Editing a minibinder against a DinB-like protein

The target is a DinB-like domain-containing protein from Planctomycetota.

Target sequence: MIGSMIADSARMSVGYAERLLKDVSASQFARFAEVDGKLIESNHPAFILGHLSLYPSRVVSELGADASSIMPSSKFEALFAPSATCLDDPEGKLYPAMNEITDKFFAAHQVAIDVLMSCDDQAFAAANTNERLKAKFATIGSAHAFYLGGHAMLHMGQFSAWRRAMGIGAA

Starting binder sequence: GDDDDLSKMFISYAQLGQMLFIADNDDDDDDDEESLKFFFKLLAEINGDFSEDMSYKELLEAFMKFDVDEFEEDFFS

All structures and binding effects described here are computed predictions, not measurements.

1. How does a binder with Phe21Tyr, Lys65Gln and Glu73Asp compare with the starting design? It probably underperforms it. Originally, binder Phe21 rests against target Met12, Tyr16 and Met153, Lys65 lies near target Lys38, and Glu73 grazes target Pro82. The variant cannot be placed reliably on the target, so its contacts offer no explanation. The starting binder remains the working design.

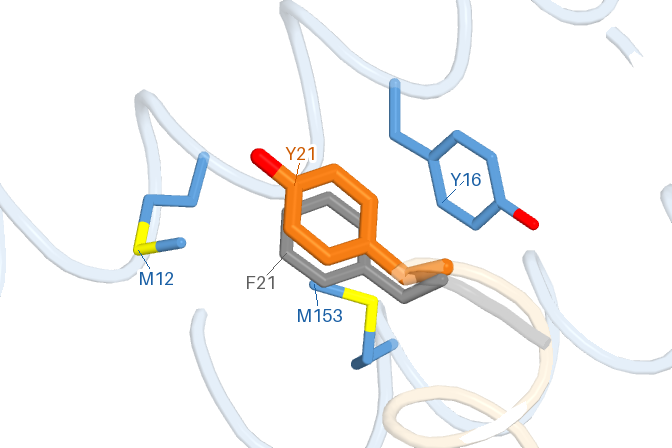
Phe21Tyr is shown with the old side chain in gray, the new one in orange, and target Met12, Tyr16 and Met153 in blue. The close-ups each come from a single predicted structure, whose polar contacts are dashed; only those that persist from model to model count as bonds in the text.

2. Do Asp69Asn and Glu73Asp weaken or strengthen binding? They are predicted to weaken it. Both original residues sit in the binder's fourth helix and only brush target Pro82. One edit removes a charge and the other shortens a side chain, but the resulting binding geometry is uncertain. Glu73Asp, shared with trial 1, is a suspect without being isolated. Neither edit is kept.

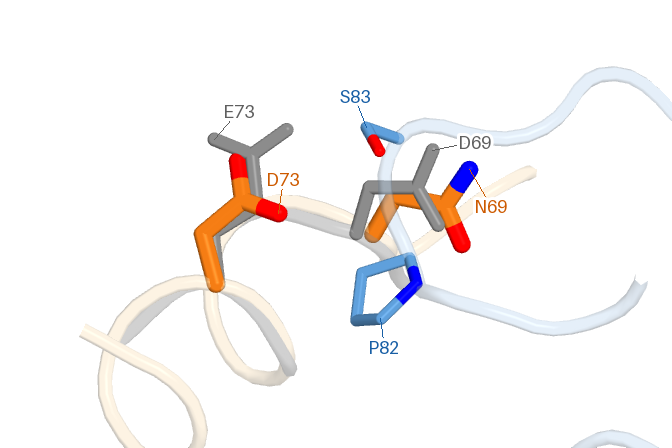
Glu73Asp and Asp69Asn appear with target Pro82 and Ser83.

3. What happens to binding with Gln18Tyr, Tyr56Arg and Leu60Ile? Predicted binding gets weaker. Beforehand, binder Gln18 and Tyr56 skim target Met153 and Arg164, respectively, while Leu60 lies against target Ala161 and Arg164. An arginine at position 56 might repel target Arg164, but with no dependable model of the complex this is only a guess. The working design is unchanged.

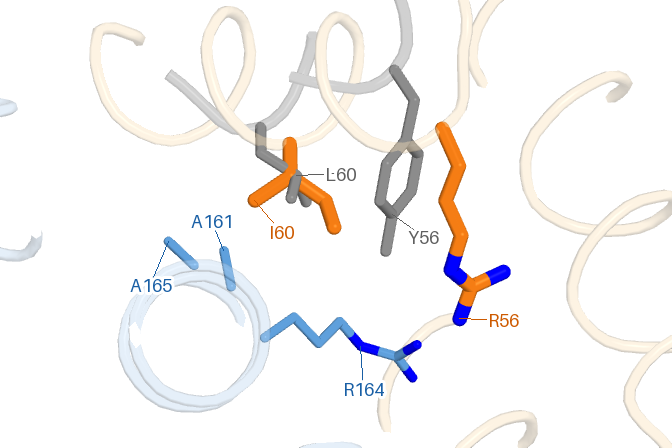
Leu60Ile and Tyr56Arg appear with target Ala161, Arg164 and Ala165.

4. Is binding worse or better with Leu20Phe and Phe21Tyr? Better, by prediction. In the binder's first helix, Phe20 keeps leucine's contacts with target Gly157, Ser160 and Arg164, and adds Ala161. Binder Tyr21 still covers target Met12, Tyr16 and Met153. Both new residues gain backbone hydrogen bonds with target Tyr16, and binder Tyr13 now meets target Leu154. The larger side chain at position 20 may fill the surface more completely, though this trial cannot separate the edits. Both enter the working design.

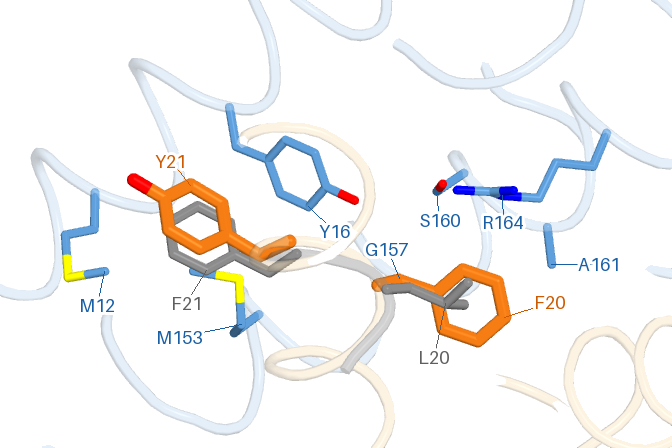
Leu20Phe and Phe21Tyr are shown with target Met12, Tyr16, Met153, Gly157, Ser160, Ala161 and Arg164.

5. What is the verdict on Gln18Tyr? Strongly favorable: predicted binding improves by a large margin. Where binder Gln18 hardly reaches target Met153, tyrosine settles against target Met12, Gly150 and Met153. Glycine leaves room on a helix surface and methionines mold well around rings, so this patch plausibly suits an aromatic better than a flexible amide. Elsewhere, binder Glu73 gains contact with target Pro82, and binder Asn25 loses a hydrogen bond to target Arg19. The edit is kept, and its success suggests that the trouble in trial 3 involves its companions.

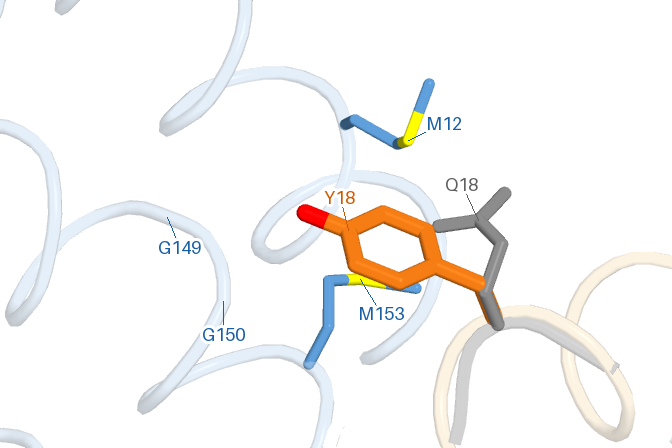
Gln18Tyr is shown with target Met12, Gly149, Gly150 and Met153.

6. How does binding shift, if at all, with Ala14Met, Glu52Pro and Val68Thr? Predicted binding shifts upward. Binder Ala14, in the first helix, only grazes target Gly150 and Leu154, whereas methionine engages both and reaches Phe146. In the binder's loops, position 52 has no lasting target contact either way, and Thr68 adds target His155 to valine's contact with Leu154. Other contacts rearrange, with gains and losses. Filling the nonpolar space at position 14 is a reasonable explanation, but no edit is tested alone. All three are carried forward.

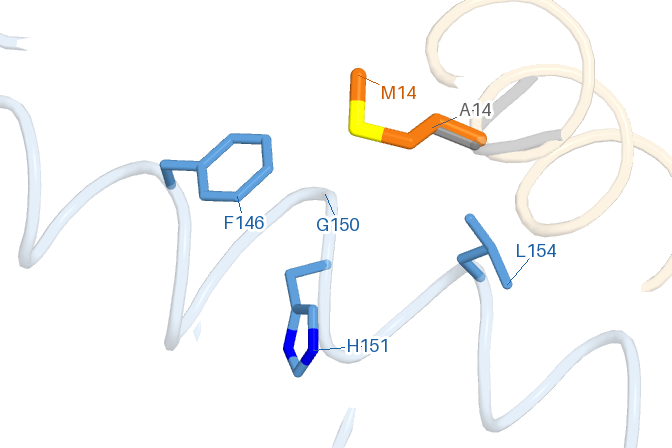
Ala14Met appears with target Phe146, Gly150, His151 and Leu154.

7. How does Leu60Ile compare with the working design? It probably matches it. In the binder's third helix, isoleucine keeps leucine's contact with target Ala161 but loses Arg164, as does binder Leu36. The position seems to tolerate a differently branched hydrophobic side chain, which makes Tyr56Arg the likelier problem in trial 3. Leu60 stays.

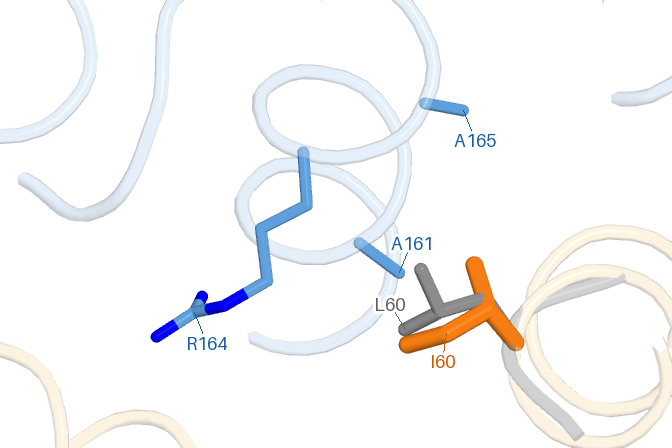
Leu60Ile appears with target Ala161, Arg164 and Ala165.

8. Do Met64Leu, Lys65Gln and Phe75Leu weaken or strengthen binding? They weaken it in the prediction. Binder Leu64 retains target Ala161 and Trp162 but trades Ile40 and Ala165 for Gln158. Binder Gln65 still touches target Ile40 and removes a positive charge near Lys38. In the fourth helix, binder Leu75 keeps target Tyr55 and Tyr147 but gives up the ring's packing with Arg58 and Glu62, making a backbone hydrogen bond with Arg58 instead. Any of these changes could contribute, and none is kept.

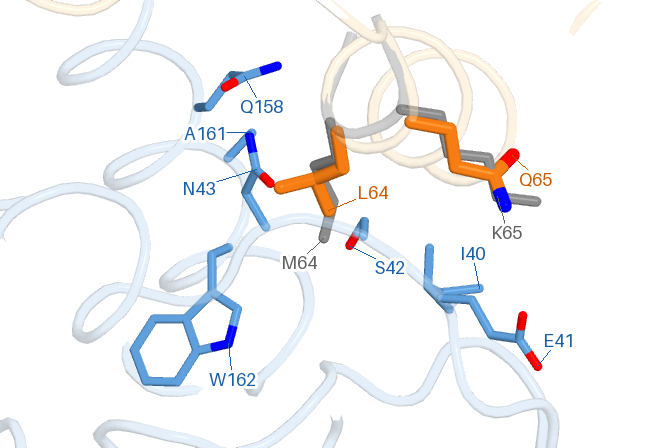
Met64Leu and Lys65Gln are shown with target residues including Ile40, Gln158, Ala161 and Trp162.

9. What happens to binding with Tyr21Phe? Very little; predicted binding is roughly unchanged. The restored binder phenylalanine keeps the contacts with target Met12, Tyr16 and Met153, along with the backbone hydrogen bond to Tyr16. The hydroxyl therefore looks dispensable, pointing to Leu20Phe as the likelier source of the gain in trial 4. The working design retains Tyr21.

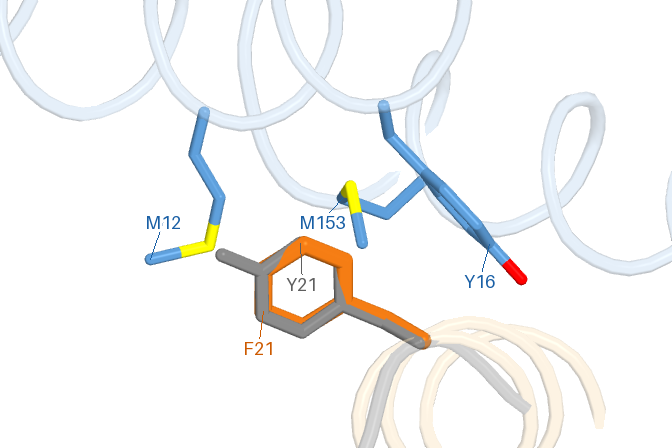
Tyr21Phe is shown with target Met12, Tyr16 and Met153.

10. Is binding worse or better with Phe10Asp and Thr68Asn? It is expected to be worse. Binder Phe10, in the first helix, leans on target Phe146 and Leu154, while aspartate scarcely reaches Leu154. Binder Asn68 loses threonine's steady contacts with target Leu154 and His155. A short, charged side chain is a poor match for a nonpolar patch, and reduced coverage of Leu154 from both positions may explain the loss. Both edits are dropped.

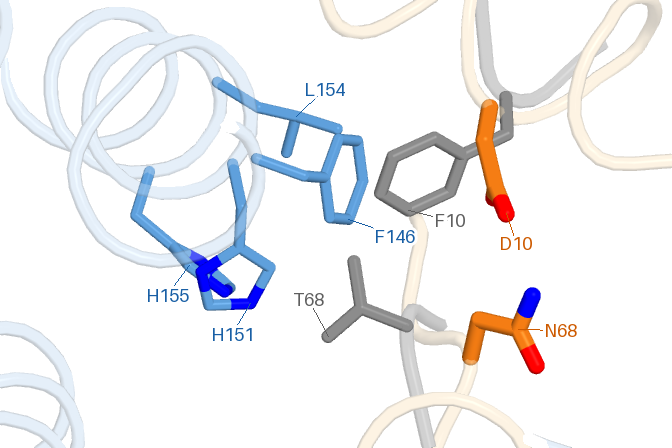
Phe10Asp and Thr68Asn appear with target Phe146, His151, Leu154 and His155.

11. What is the verdict on Ser7Glu and Met64Leu? Neutral, with computed binding about the same. Binder position 7 has no persistent target contact before or after. Binder Leu64 again exchanges target Ile40 and Ala165 for Gln158 while holding Ala161 and Trp162. Leucine seems an adequate hydrophobic substitute, which turns suspicion in trial 8 toward the other two edits. The working design stays as it is.

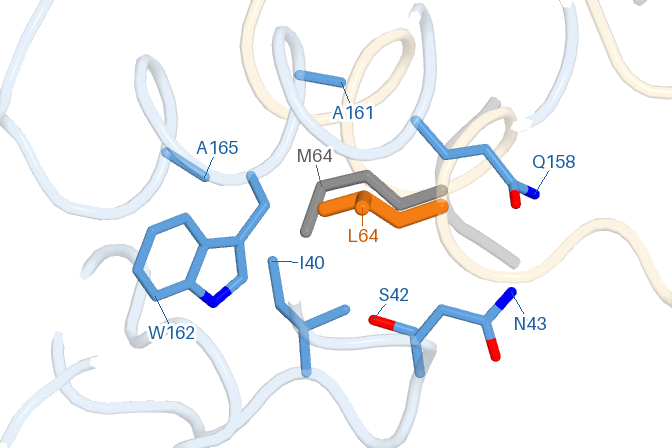
Met64Leu appears with target residues including Ile40, Gln158, Ala161, Trp162 and Ala165.

12. How does binding shift, if at all, with Phe63Asn and Thr68Trp? Predicted binding shifts sharply downward. Binder Phe63, in the third helix, lies across target Gly157 and Gln158, and binder Thr68 meets target Leu154 and His155. The variant has no trustworthy placement, so its contacts are unknown. Losing the ring at 63 or crowding the loop with tryptophan could be responsible. Neither edit is adopted.

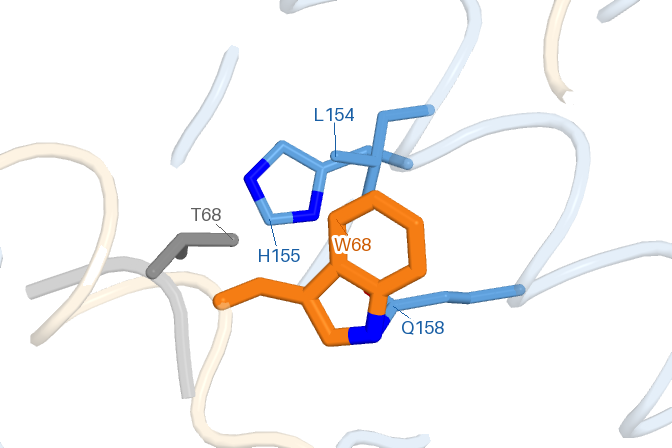
Thr68Trp, laid onto the earlier design's pose, is shown with target Leu154, His155 and Gln158.

13. How does Lys65Gln alone compare with the working design? It probably underperforms it. Binder Lys65 touches target Ile40 and sits close to the similarly charged Lys38. Glutamine keeps the Ile40 contact, removes the apparent repulsion and adds a hydrogen bond to the backbone of target Glu41. These local changes do not explain the decline, although binder Asp74 does lose a backbone hydrogen bond with target Asn130. This edit may account for some of the loss in trials 1 and 8. Lys65 stays.

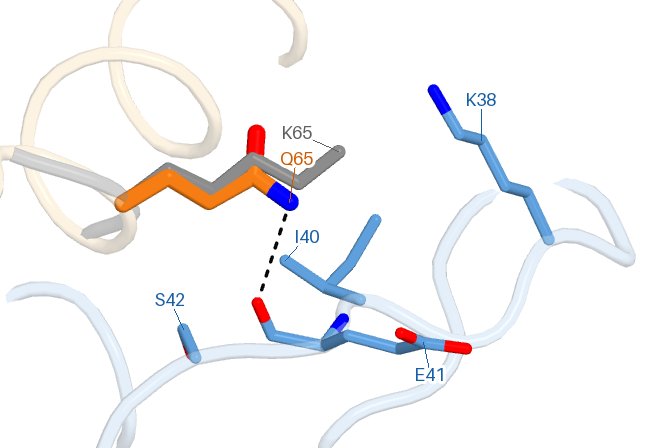
Lys65Gln is shown with target Lys38, Ile40, Glu41 and Ser42.

14. Do Leu60Ile, Phe63His and Asp69Asn weaken or strengthen binding? They weaken modelled binding. Binder Ile60 again loses target Arg164. Binder His63 preserves phenylalanine's contacts and adds target Ala161, while binder Asn69 touches target Pro82 as aspartate does. The contacts give no clear cause. Since Leu60Ile alone is neutral, the more polar ring at 63 or the missing charge at 69 is more suspect. The working design is unchanged.

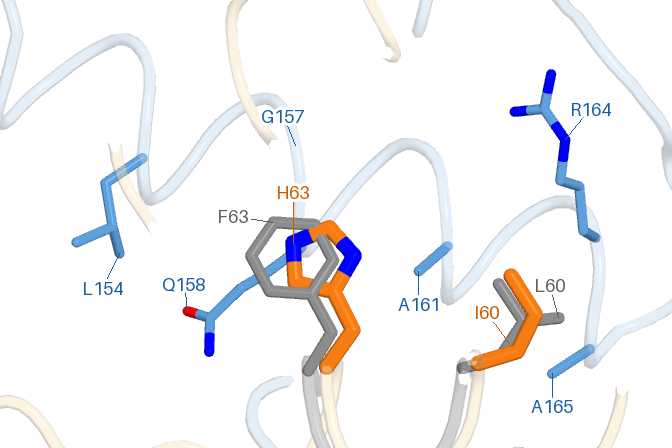
Phe63His and Leu60Ile appear with target residues including Gly157, Gln158, Ala161 and Arg164.

15. What happens to binding with Phe63Leu, Met64Val and Phe66Thr? Predicted binding gets much weaker. Binder Leu63 keeps target Gly157 and Gln158 and adds Ala161. Binder Val64 holds target Ala161 but loses Ile40, Trp162 and Ala165, instead touching Ser42 and forming a backbone hydrogen bond with Asn43. In the following loop, binder Thr66 keeps the backbone hydrogen bond with target Gln158 but loses Leu154. Shrinking three nearby side chains probably removes too much hydrophobic packing. None is kept.

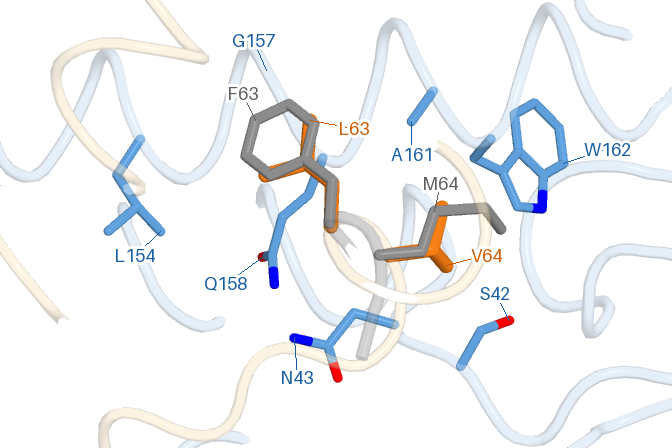
Met64Val and Phe63Leu appear with target residues including Ser42, Asn43, Gly157, Gln158, Ala161 and Trp162.

The best design overall comes from trial 6 and carries Ala14Met, Gln18Tyr, Leu20Phe, Phe21Tyr, Glu52Pro and Val68Thr. It is predicted to bind far better than the starting design, with a confidently modelled interface.

Final binder sequence: GDDDDLSKMFISYMQLGYMFYIADNDDDDDDDEESLKFFFKLLAEINGDFSPDMSYKELLEAFMKFDTDEFEEDFFS

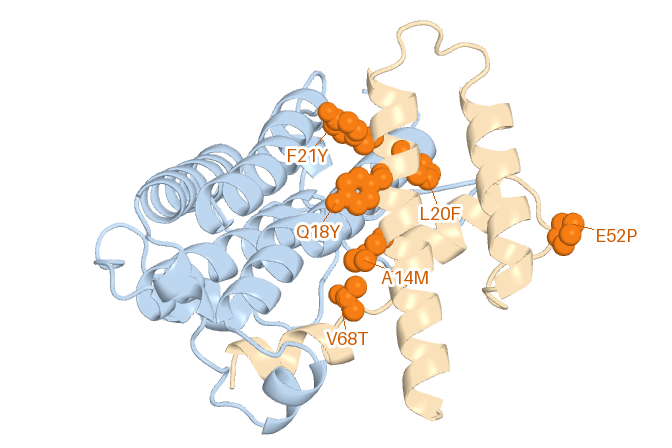
The final complex shows the target in pale blue, the binder in pale orange, and side chains that differ from the start as orange spheres.

The predictions favor a binder whose first helix covers the target's nonpolar surface with large side chains. Tyrosine at 18, against target Met12, Gly150 and Met153, has the clearest support. Binder Phe10, Met14 and Phe20 are supported by combined edits, and either phenylalanine or tyrosine serves at 21.

Further along the binder, the predictions favor leucine or isoleucine at 60, methionine or leucine at 64, and lysine over glutamine at 65. Combined edits also support keeping Phe63, Phe66 and a compact threonine at 68. Polar contacts complete the modelled interface, although no trial edits them: binder Asp24 and Asp32 pair with target Arg164, Lys57 with target Asp36, Glu61 with target Lys38, and Asp74 with target Arg132 and Lys136, while Glu72 hydrogen-bonds to target His51, His151 and His155.

The predictions argue against uncovering target Leu154 or shrinking the hydrophobic cluster at binder positions 63, 64 and 66. Tyr56Arg, Asp69Asn, Glu73Asp, Phe75Leu, polar residues at 63 and tryptophan at 68 deserve caution, since each appears only in combinations with weaker predicted binding.